# Reading an antibody interface with acyl carrier protein

The target is an acyl carrier protein from Alphaproteobacteria, possibly a single domain of it: MNSALLNVILTAIRNALSEVTERPVAALSLDMKLDRDFDLDSFMFVQFLLSLEDKVENLRFDPLALGEADFNVIGNLATYISSQALAKAP

The starting binder is an antibody Fv with heavy and light variable domains: VH: EVQLQESGTELVKPGASVKISCKASGYTFTGASMHWVKQRPEQGLEWIGYIKPSSGKTKYNEKFKVKATLTADQSSSTAYMQLNSLTSEDSAVYFCKRSHYINIGEDYWGQGTTLTVSS VL: DIELTQSPSSLSASLGGKVTITCKASQDIKIFVGWYQHKPGKGPRLLIHYAYVLAPGIPSRFRGSGSGRDYSFSISNLEGGDIATYYCLQATRPYTFGGGTKLEIK

This is the structural model for those sequences.
């Protein structure tokens, strides 16, 4: 994942986190965890995913990925978003 | 191992208030939000709101914003819901519900509190 | 708010049989659908999350399917322990639930 794309994705993640938590969100690191570092629970996580789908063009979360991937870790989430955005952007 | 124990059945008169409790065990109480859900046969299940015990932050379904007040007591690991100005429309079963994990979340519910508002 | 129309309101089926319950949303809910089993005197039990994904410990005879606004839930090889009321839930803001389906097995 190139650094320009990563910056766009992390900005979308920051904005979605700020929206869901109703707080400003500082710079992210890839090892941060949604539950530990932002106090998200299962309900807030769904709201966060929906916010990301609104902020990232062509992003749709796959149920199988949600069941298997550890999207609590921001780096894993960023990788998934990158793969979905690139795959759908001809 | 996770358990949510709700207060018992309540019979109350119209216009009164009631406070329903939900005692949590088997997890760190401040590590998850507590949600409340209303069940009526013809209305189905309705989400009332949540409280984050760590901060006391709440969010309500607009329909319930005046009717319900959510609080939590960290020292007793207990969440509370107060319902005000009771009417027959408030007769229902009320559940507390914990959400903790992000991927496939652990989903735990209390046994329900039956509230009957009778004239 | 998003309305969920759950059908049918009640079902009767035989042991070993199969039933299907549907849930239609008033707008696209993008896989954020859960299916719950509720028995009197107990809290609801999550069976399926993200429309298709079995909750921990739930056997594969429970299945979910659908997309967009139209979702289905089925139980195969019905057992006596499946006597319950079943609800769909959409997990967007605010949460909304289907009206429920009472299942009897005889």
């Amino acid at each position: 994942m190139n650094s320009a794309l990563l910056n766009v994705i992390l900005t979308a993640i920051r904005n979605a986190l700020s929206e869901v938590t109703e707080r400003p969100v500082a710079a992210l690191s890839l090892d941060m965890k949604l539950d530990r570092d932002f106090d998200l629970d299962s309900f807030m996580f769904v709201q966060f995913l929906l916010s990301l789908e609104d902020k990232v063009e062509n992003l749709r979360f796959d149920p199988l990925a949600l069941g298997e991937a550890d999207f609590n870790v921001i780096g894993n989430l960023a990788t998934y978003i990158s793969s979905q955005a690139l795959a759908k952007a001809p | 191992e996770v358990q949510l124990q709700e207060s018992g059945t309540e019979l109350v008169k119209p216009g009164a208030s009631v406070k329903i409790s939900c005692k949590a065990s088997g997890y760190t109480f401040t590590g998850a939000s507590m949600h409340w859900v209303k069940q009526r046969p013809e209305q189905g299940l309705e989400w009332i709101g949540y409280i984050k015990p760590s901060s006391g932050k709440t969010k309500y379904n607009e329909k319930f914003k005046v009717k319900a007040t959510l609080t939590a007591d960290q020292s007793s690991s207990t969440a509370y819901m107060q319902l005000n100005s009771l009417t027959s429309e408030d007769s229902a079963v009320y559940f507390c519900k914990r959400s903790h994990y992000i991927n496939i979340g652990e989903d735990y519910w209390g046994q329900g509190t039956t509230l009957t508002v009778s004239s | 708010d998003i309305e969920l129309t759950q059908s049918p309101s009640s079902l009767s089926a035989s042991l070993g049989g199969k039933v299907t319950i549907t849930c239609k949303a008033s707008q696209d809910i993008k896989i954020f659908v859960g299916w719950y089993q509720h028995k009197p005197g107990k809290g609801p039990r999550l069976l399926i999350h993200y429309a298709y994904v079995l909750a921990p410990g739930i056997p594969s005879r429970f299945r979910g399917s659908g997309s967009g606004r139209d979702y289905s839930f089925s139980i195969s090889n019905l057992e006596g322990g499946d006597i319950a009321t079943y609800y769909c839930l959409q997990a967007t803001r605010p949460y909304t639930f289907g009206g429920g389906t009472k299942l009897e097995i005889k």

The site is largely helical. Target Phe43, Phe45, Val46, Leu49, Leu50, Pro63 and Leu66 offer hydrophobic surface, while Glu22, Asp39, Asp41 and Glu53 supply negative charge. Residues marked heavy or light belong to the binder and are numbered sequentially along each chain, not by an antibody scheme.

All structures and outcomes here are computed, with no assay behind them. Each mutant is built on, and compared with, the baseline, meaning the best design so far.

## Heavy CDR3 and the light-chain loops

Problem: Where is the heavy G105N mutant predicted to land relative to the baseline?

Solution: On par. Heavy Gly105, in CDR3, has no steady contact with the target, and asparagine only grazes target Gly67. The added amide seems to find no useful partner, so glycine stays.

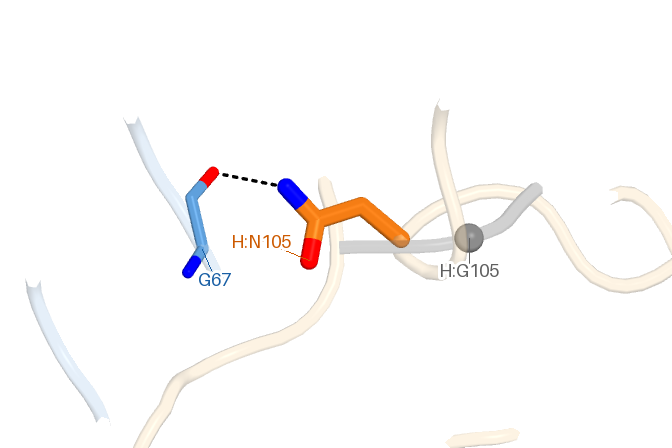
Heavy G105N near target Gly67, with the old binder overlaid on the new pose, the old side chain gray, the new one orange and target residues blue. Each close-up shows one of several predicted models, with close polar atoms joined by dashes; the text follows the consensus of the predictions, so the two can differ.

Problem: Is the target expected to be bound less tightly after light F32V?

Solution: Yes, far less tightly. Light Phe32, in CDR1, rests against target Val46, Leu49 and Leu50. With valine, the complex cannot be modelled with confidence, so its contacts are unknown. Valine is probably too short to cover this hydrophobic patch as a ring does, and it is rejected.

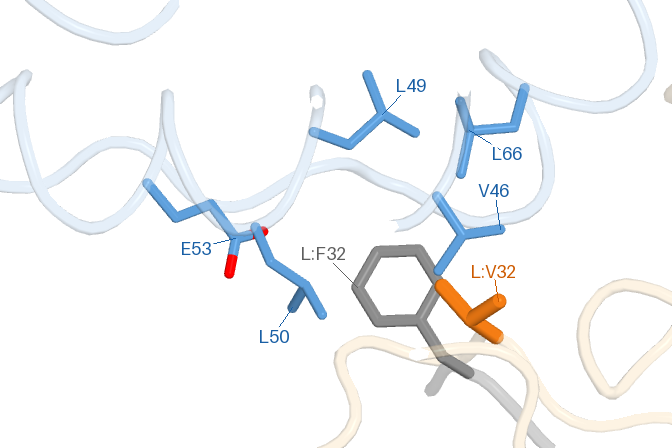
Light F32V, overlaid on the earlier design's pose, with target Val46, Leu49, Leu50, Glu53 and Leu66.

Problem: Does the prediction give tighter or looser binding after light R93T?

Solution: Neither, really. Light Arg93, in CDR3, only brushes target Phe43 and Gln47, and threonine just reaches Gln47. Trading one marginal side chain for another apparently matters little, and the baseline stands.

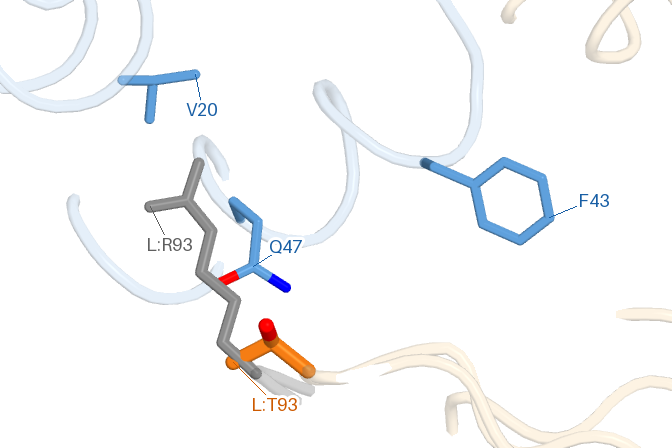
Light R93T with target Val20, Phe43 and Gln47.

Problem: Is the modelled interaction likely to be reinforced by light Y95G?

Solution: No, likely undermined. Light Tyr95, in CDR3, lies against target Phe43, whereas glycine makes no lasting contact. Removing the side chain presumably uncovers part of that hydrophobic ring, so tyrosine stays.

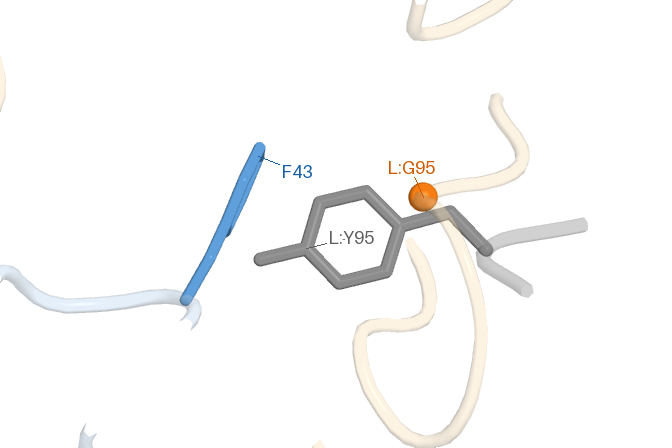
Light Y95G beside target Phe43.

## The target stretch from Asp39 to Gln47

Problem: Were the binder to carry heavy S54T, how would it be expected to fare?

Solution: Likely on par with the baseline. Heavy Ser54, in CDR2, hydrogen-bonds to target Asp39, while threonine makes only glancing contact. The bond looks dispensable, perhaps because heavy Lys52 also engages Asp39. The mutation is not kept.

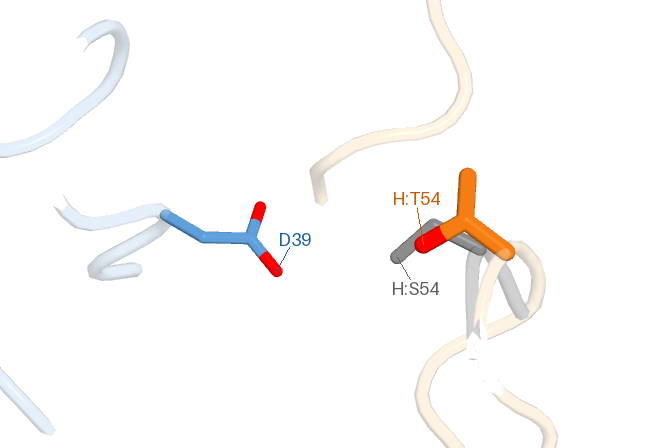
Heavy S54T beside target Asp39.

Problem: Where does the prediction place the light R93I mutant against the baseline?

Solution: Level with it. Isoleucine settles against target Phe43 and Gln47, which arginine only skims, but light Tyr50 and Val53 lose their packing against target Pro63. Gain and loss may cancel, and arginine remains.

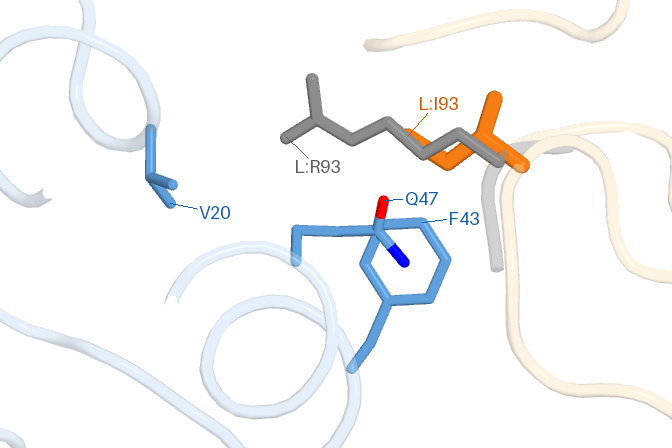
Light R93I with target Val20, Phe43 and Gln47.

Problem: Will the target be held less tightly in the model after heavy Y101G?

Solution: No, more tightly. Heavy Tyr101, in CDR3, hardly reaches target Ser42, but glycine forms a backbone-to-backbone hydrogen bond with it. Heavy His35 and Ser99 also gain hydrogen bonds to target Asp41, and Ser99 packs against it. Shedding the ring probably lets the loop draw close enough for these polar groups to pair. This mutant becomes the baseline.

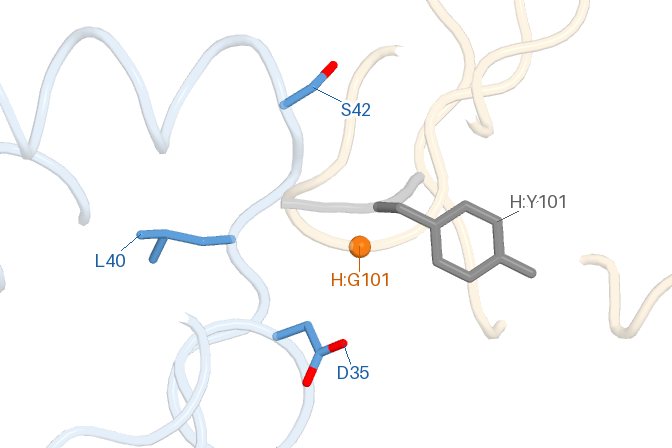
Heavy Y101G with target Asp35, Leu40 and Ser42.

Problem: Is predicted binding tighter or looser after light A91L?

Solution: About the same. Light Ala91, in CDR3, sits against target Val46 and hydrogen-bonds through its backbone to target Gln47. Leucine does both too, and its extra bulk reaches no new partner. Alanine is retained.

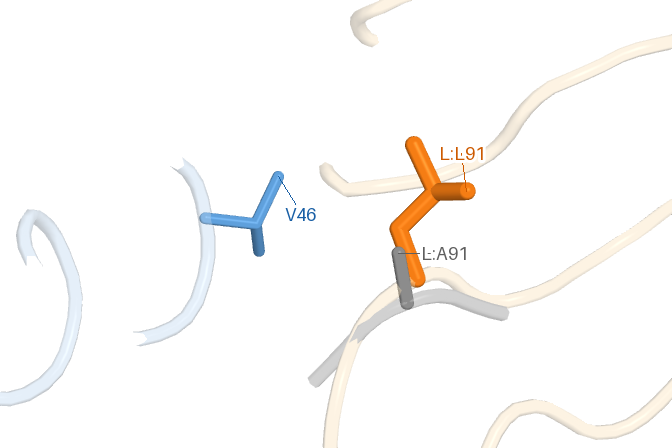
Light A91L beside target Val46.

Problem: Is heavy H35K expected to strengthen the interaction?

Solution: No, it likely weakens it. Heavy His35, in CDR1, hydrogen-bonds to target Asp41 and contacts target Phe43. Lysine keeps the Phe43 contact and forms a salt bridge with Asp41. Elsewhere, heavy Ile102 gains target Leu40, but heavy framework residue Trp47 loses Phe43. A flexible, charged chain may be costlier to bury here than a compact ring, even with a salt bridge. Histidine stays.

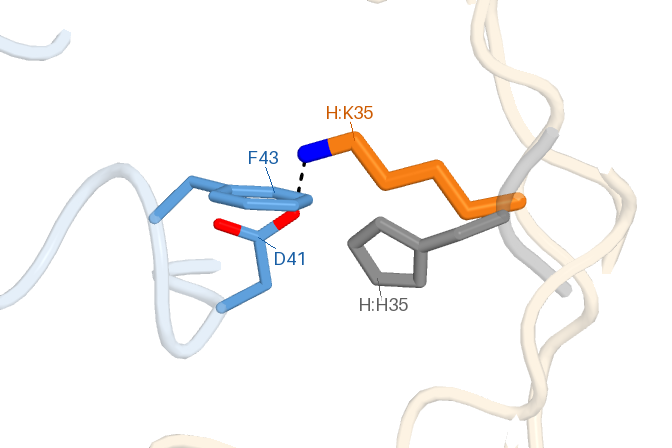
Heavy H35K with target Asp41 and Phe43, the old binder overlaid on the new pose.

## The light chain against the target's helices

Problem: How would a binder carrying light Y50G be predicted to fare?

Solution: Likely worse than the baseline. Light Tyr50, in CDR2, covers target Pro63 and Leu66, while glycine scarcely meets Pro63. Heavy Asp107 also loses its hydrogen bond to target Ser42, and light Ala91 its contact with target Val46. New packing, of heavy Ile102 against target Leu40 and heavy Ile104 against target Phe45 and Val46, apparently cannot compensate. Tyrosine is kept.

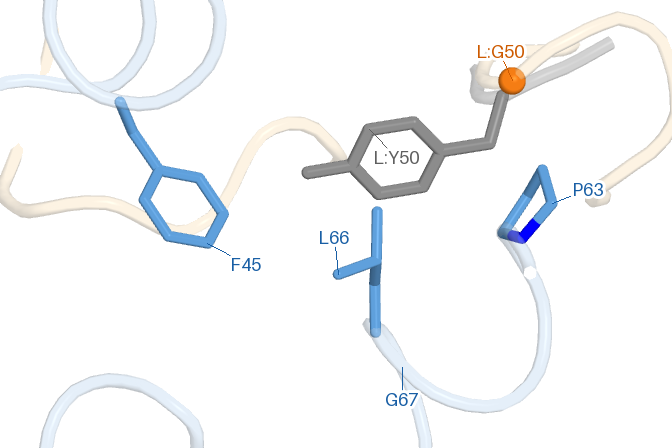
Light Y50G with target Phe45, Pro63, Leu66 and Gly67.

Problem: Where is the light Y95L mutant expected to fall relative to the baseline?

Solution: On par. Leucine takes over tyrosine's packing against target Phe43. Heavy Ile102 picks up target Leu40, and heavy Ser99 drops its hydrogen bond to target Asp41. Set beside the glycine mutant, this suggests that hydrophobic bulk matters more here than aromaticity. The baseline is unchanged.

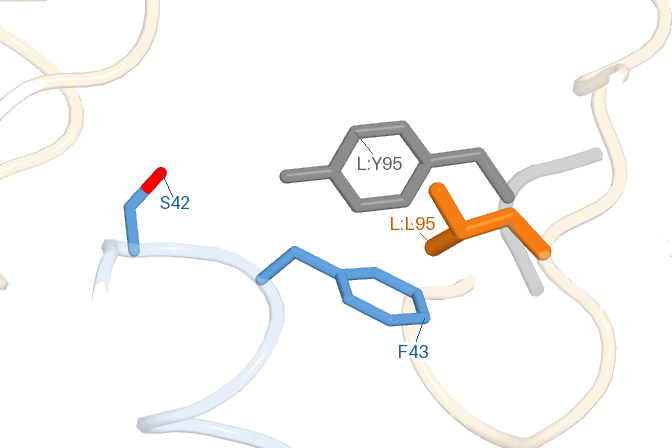
Light Y95L with target Ser42 and Phe43.

Problem: Is the target predicted to be bound less tightly after light T92V?

Solution: No, about equally tightly. Light Thr92, in CDR3, leans on target Leu50, as does the similarly shaped valine, so the hydroxyl seems unnecessary. Again heavy Ile102 gains target Leu40 and heavy Ser99 loses its bond to target Asp41. Threonine stays.

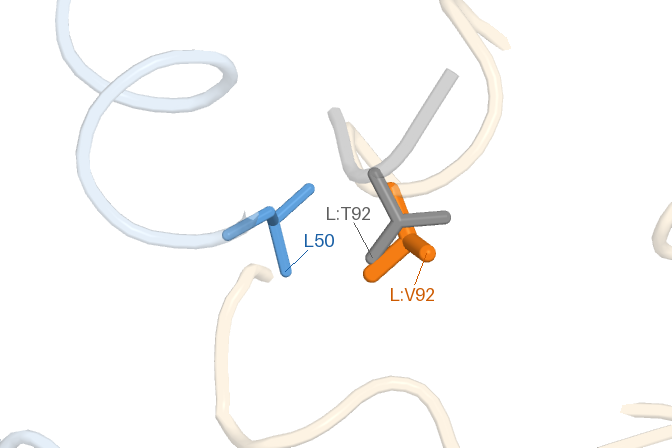
Light T92V beside target Leu50.

Problem: Should we expect tighter or looser binding after light F32Y?

Solution: Tighter, as modelled. Tyrosine preserves phenylalanine's packing against target Val46, Leu49 and Leu50, and now also contacts and hydrogen-bonds to target Glu53. Light Ile31 gains target Phe61, light Tyr52 gains target Leu64, and heavy Ile102 gains target Leu40. Unlike valine, tyrosine seems to suit both the hydrophobic patch and its acidic rim. The baseline now carries heavy Y101G + light F32Y.

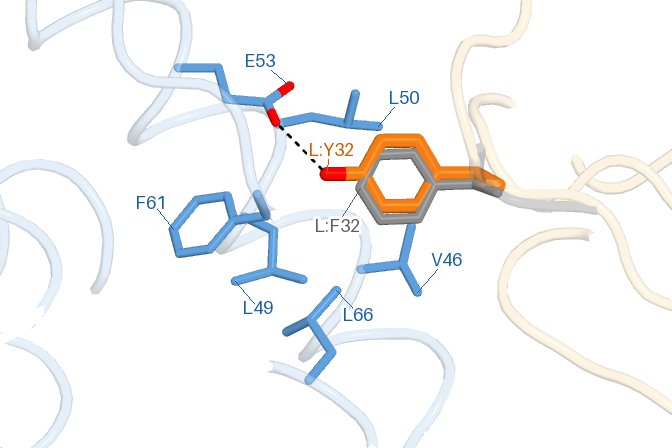
Light F32Y with target Val46, Leu49, Leu50, Glu53, Phe61 and Leu66.

Problem: Is light Y95F likely to reinforce the predicted interaction?

Solution: No, it likely leaves it as is. Either ring packs against target Phe43, so the hydroxyl appears to add little in this baseline. Heavy Lys57 loses a hydrogen bond to the backbone of target Thr21 without evident cost. The mutation is not adopted.

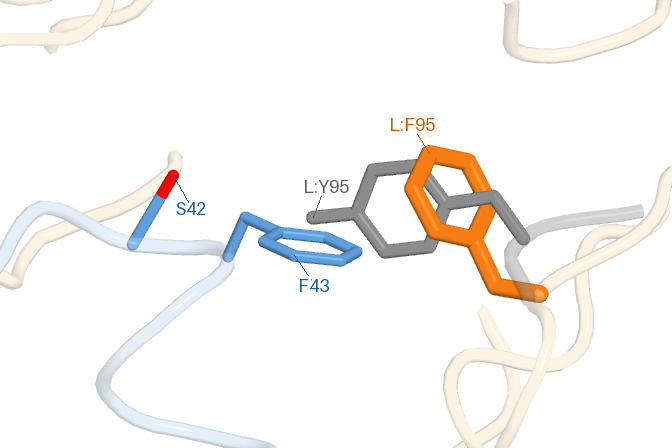
Light Y95F with target Ser42 and Phe43.

Problem: Were the binder to carry light T92Y, how would it compare in the prediction?

Solution: Likely far worse than the baseline. Tyrosine still meets target Leu50, but the backbone hydrogen bond from light Thr92 to target Gln47 disappears. Light Tyr32 loses target Leu49 and heavy Lys57 loses its salt bridge to target Glu22, though heavy Tyr50 gains target Met44. A spot that accepts threonine or valine is probably too cramped for a ring, which may shift the whole binder. Threonine remains.

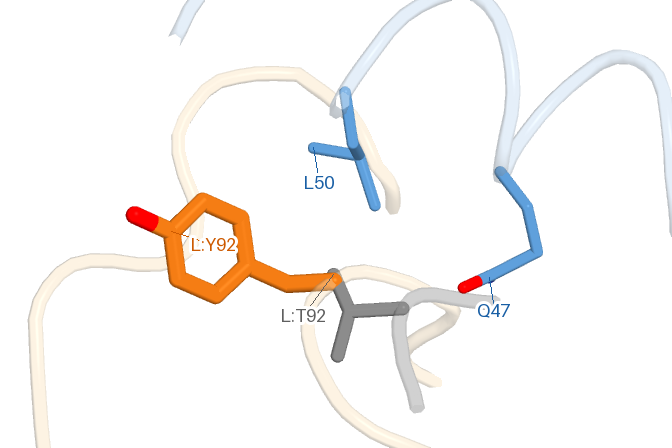
Light T92Y with target Gln47 and Leu50.

## The CDR3 loops of both chains

Problem: Where is the light R93G mutant predicted to land relative to the baseline?

Solution: Above it. Arginine only grazes target Gln47, and glycine only grazes Phe43 and Gln47, so direct contacts do not explain the gain. Elsewhere, heavy Lys59 now packs against target Phe43 and light Tyr95 hydrogen-bonds to its backbone, while heavy Ile102 loses target Leu40. Threonine and isoleucine brought no benefit in an earlier baseline, so glycine's flexibility or small size may count for more than removing the charge. This mutant becomes the baseline.

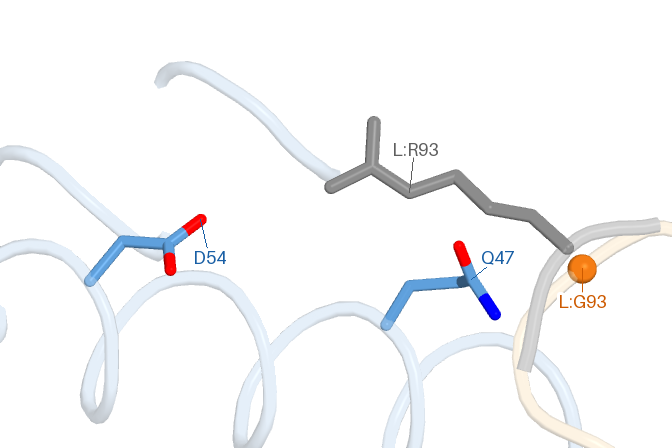
Light R93G with target Gln47 and Asp54.

Problem: Will the modelled binder hold the target less tightly after heavy I102V?

Solution: No, about as tightly. Heavy Ile102, in CDR3, nestles against target Phe45 and Asn72. Valine keeps both and adds target Leu34. Either branched hydrophobic residue seems adequate, and isoleucine stays.

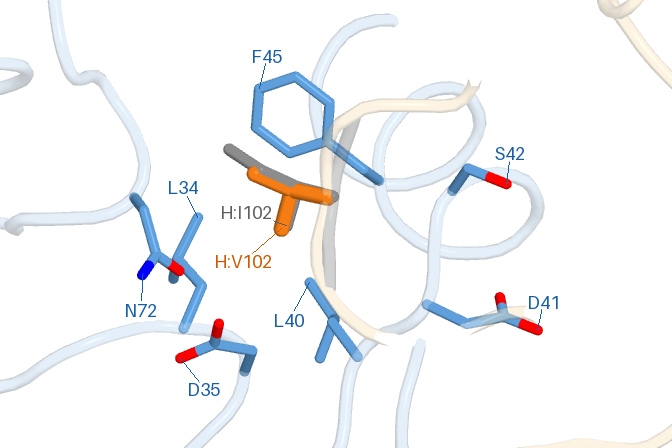
Heavy I102V with target Leu34, Asp35, Leu40, Asp41, Ser42, Phe45 and Asn72.

## The whole interface

The best design carries heavy Y101G + light F32Y + light R93G. It is predicted to bind far better than the starting Fv, with a confidently modelled interface.

Its sequence is: VH: EVQLQESGTELVKPGASVKISCKASGYTFTGASMHWVKQRPEQGLEWIGYIKPSSGKTKYNEKFKVKATLTADQSSSTAYMQLNSLTSEDSAVYFCKRSHGINIGEDYWGQGTTLTVSS VL: DIELTQSPSSLSASLGGKVTITCKASQDIKIYVGWYQHKPGKGPRLLIHYAYVLAPGIPSRFRGSGSGRDYSFSISNLEGGDIATYYCLQATGPYTFGGGTKLEIK

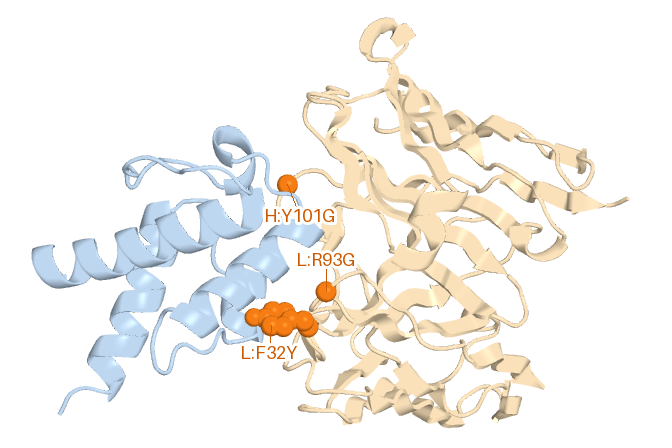
The final complex, with the target pale blue, the binder pale orange and the side chains that differ from the start as orange spheres.

Against this target, the predictions favor hydrophobic cover for the helices. Light position 32 needs a ring over target Val46, Leu49 and Leu50, preferably tyrosine, which also bonds to target Glu53. Light Tyr50 covers target Pro63 and Leu66. Light position 95 needs bulk against target Phe43, whether tyrosine, phenylalanine or leucine, and heavy position 102 accepts isoleucine or valine against target Phe45.

Around target Asp41 and Ser42, the predictions favor close hydrogen bonding, with histidine at heavy 35 and glycine at heavy 101. They also favor glycine at light 93 and a compact residue at light 92. The salt bridges from heavy Lys52, heavy Lys57 and light Lys30 to target Asp39, Glu22 and Glu53, respectively, appear in both the starting and final models, but those lysines are untested.

The changes to avoid, on these predictions, are valine at light 32, glycine at light 50 or 95, tyrosine at light 92 and lysine at heavy 35.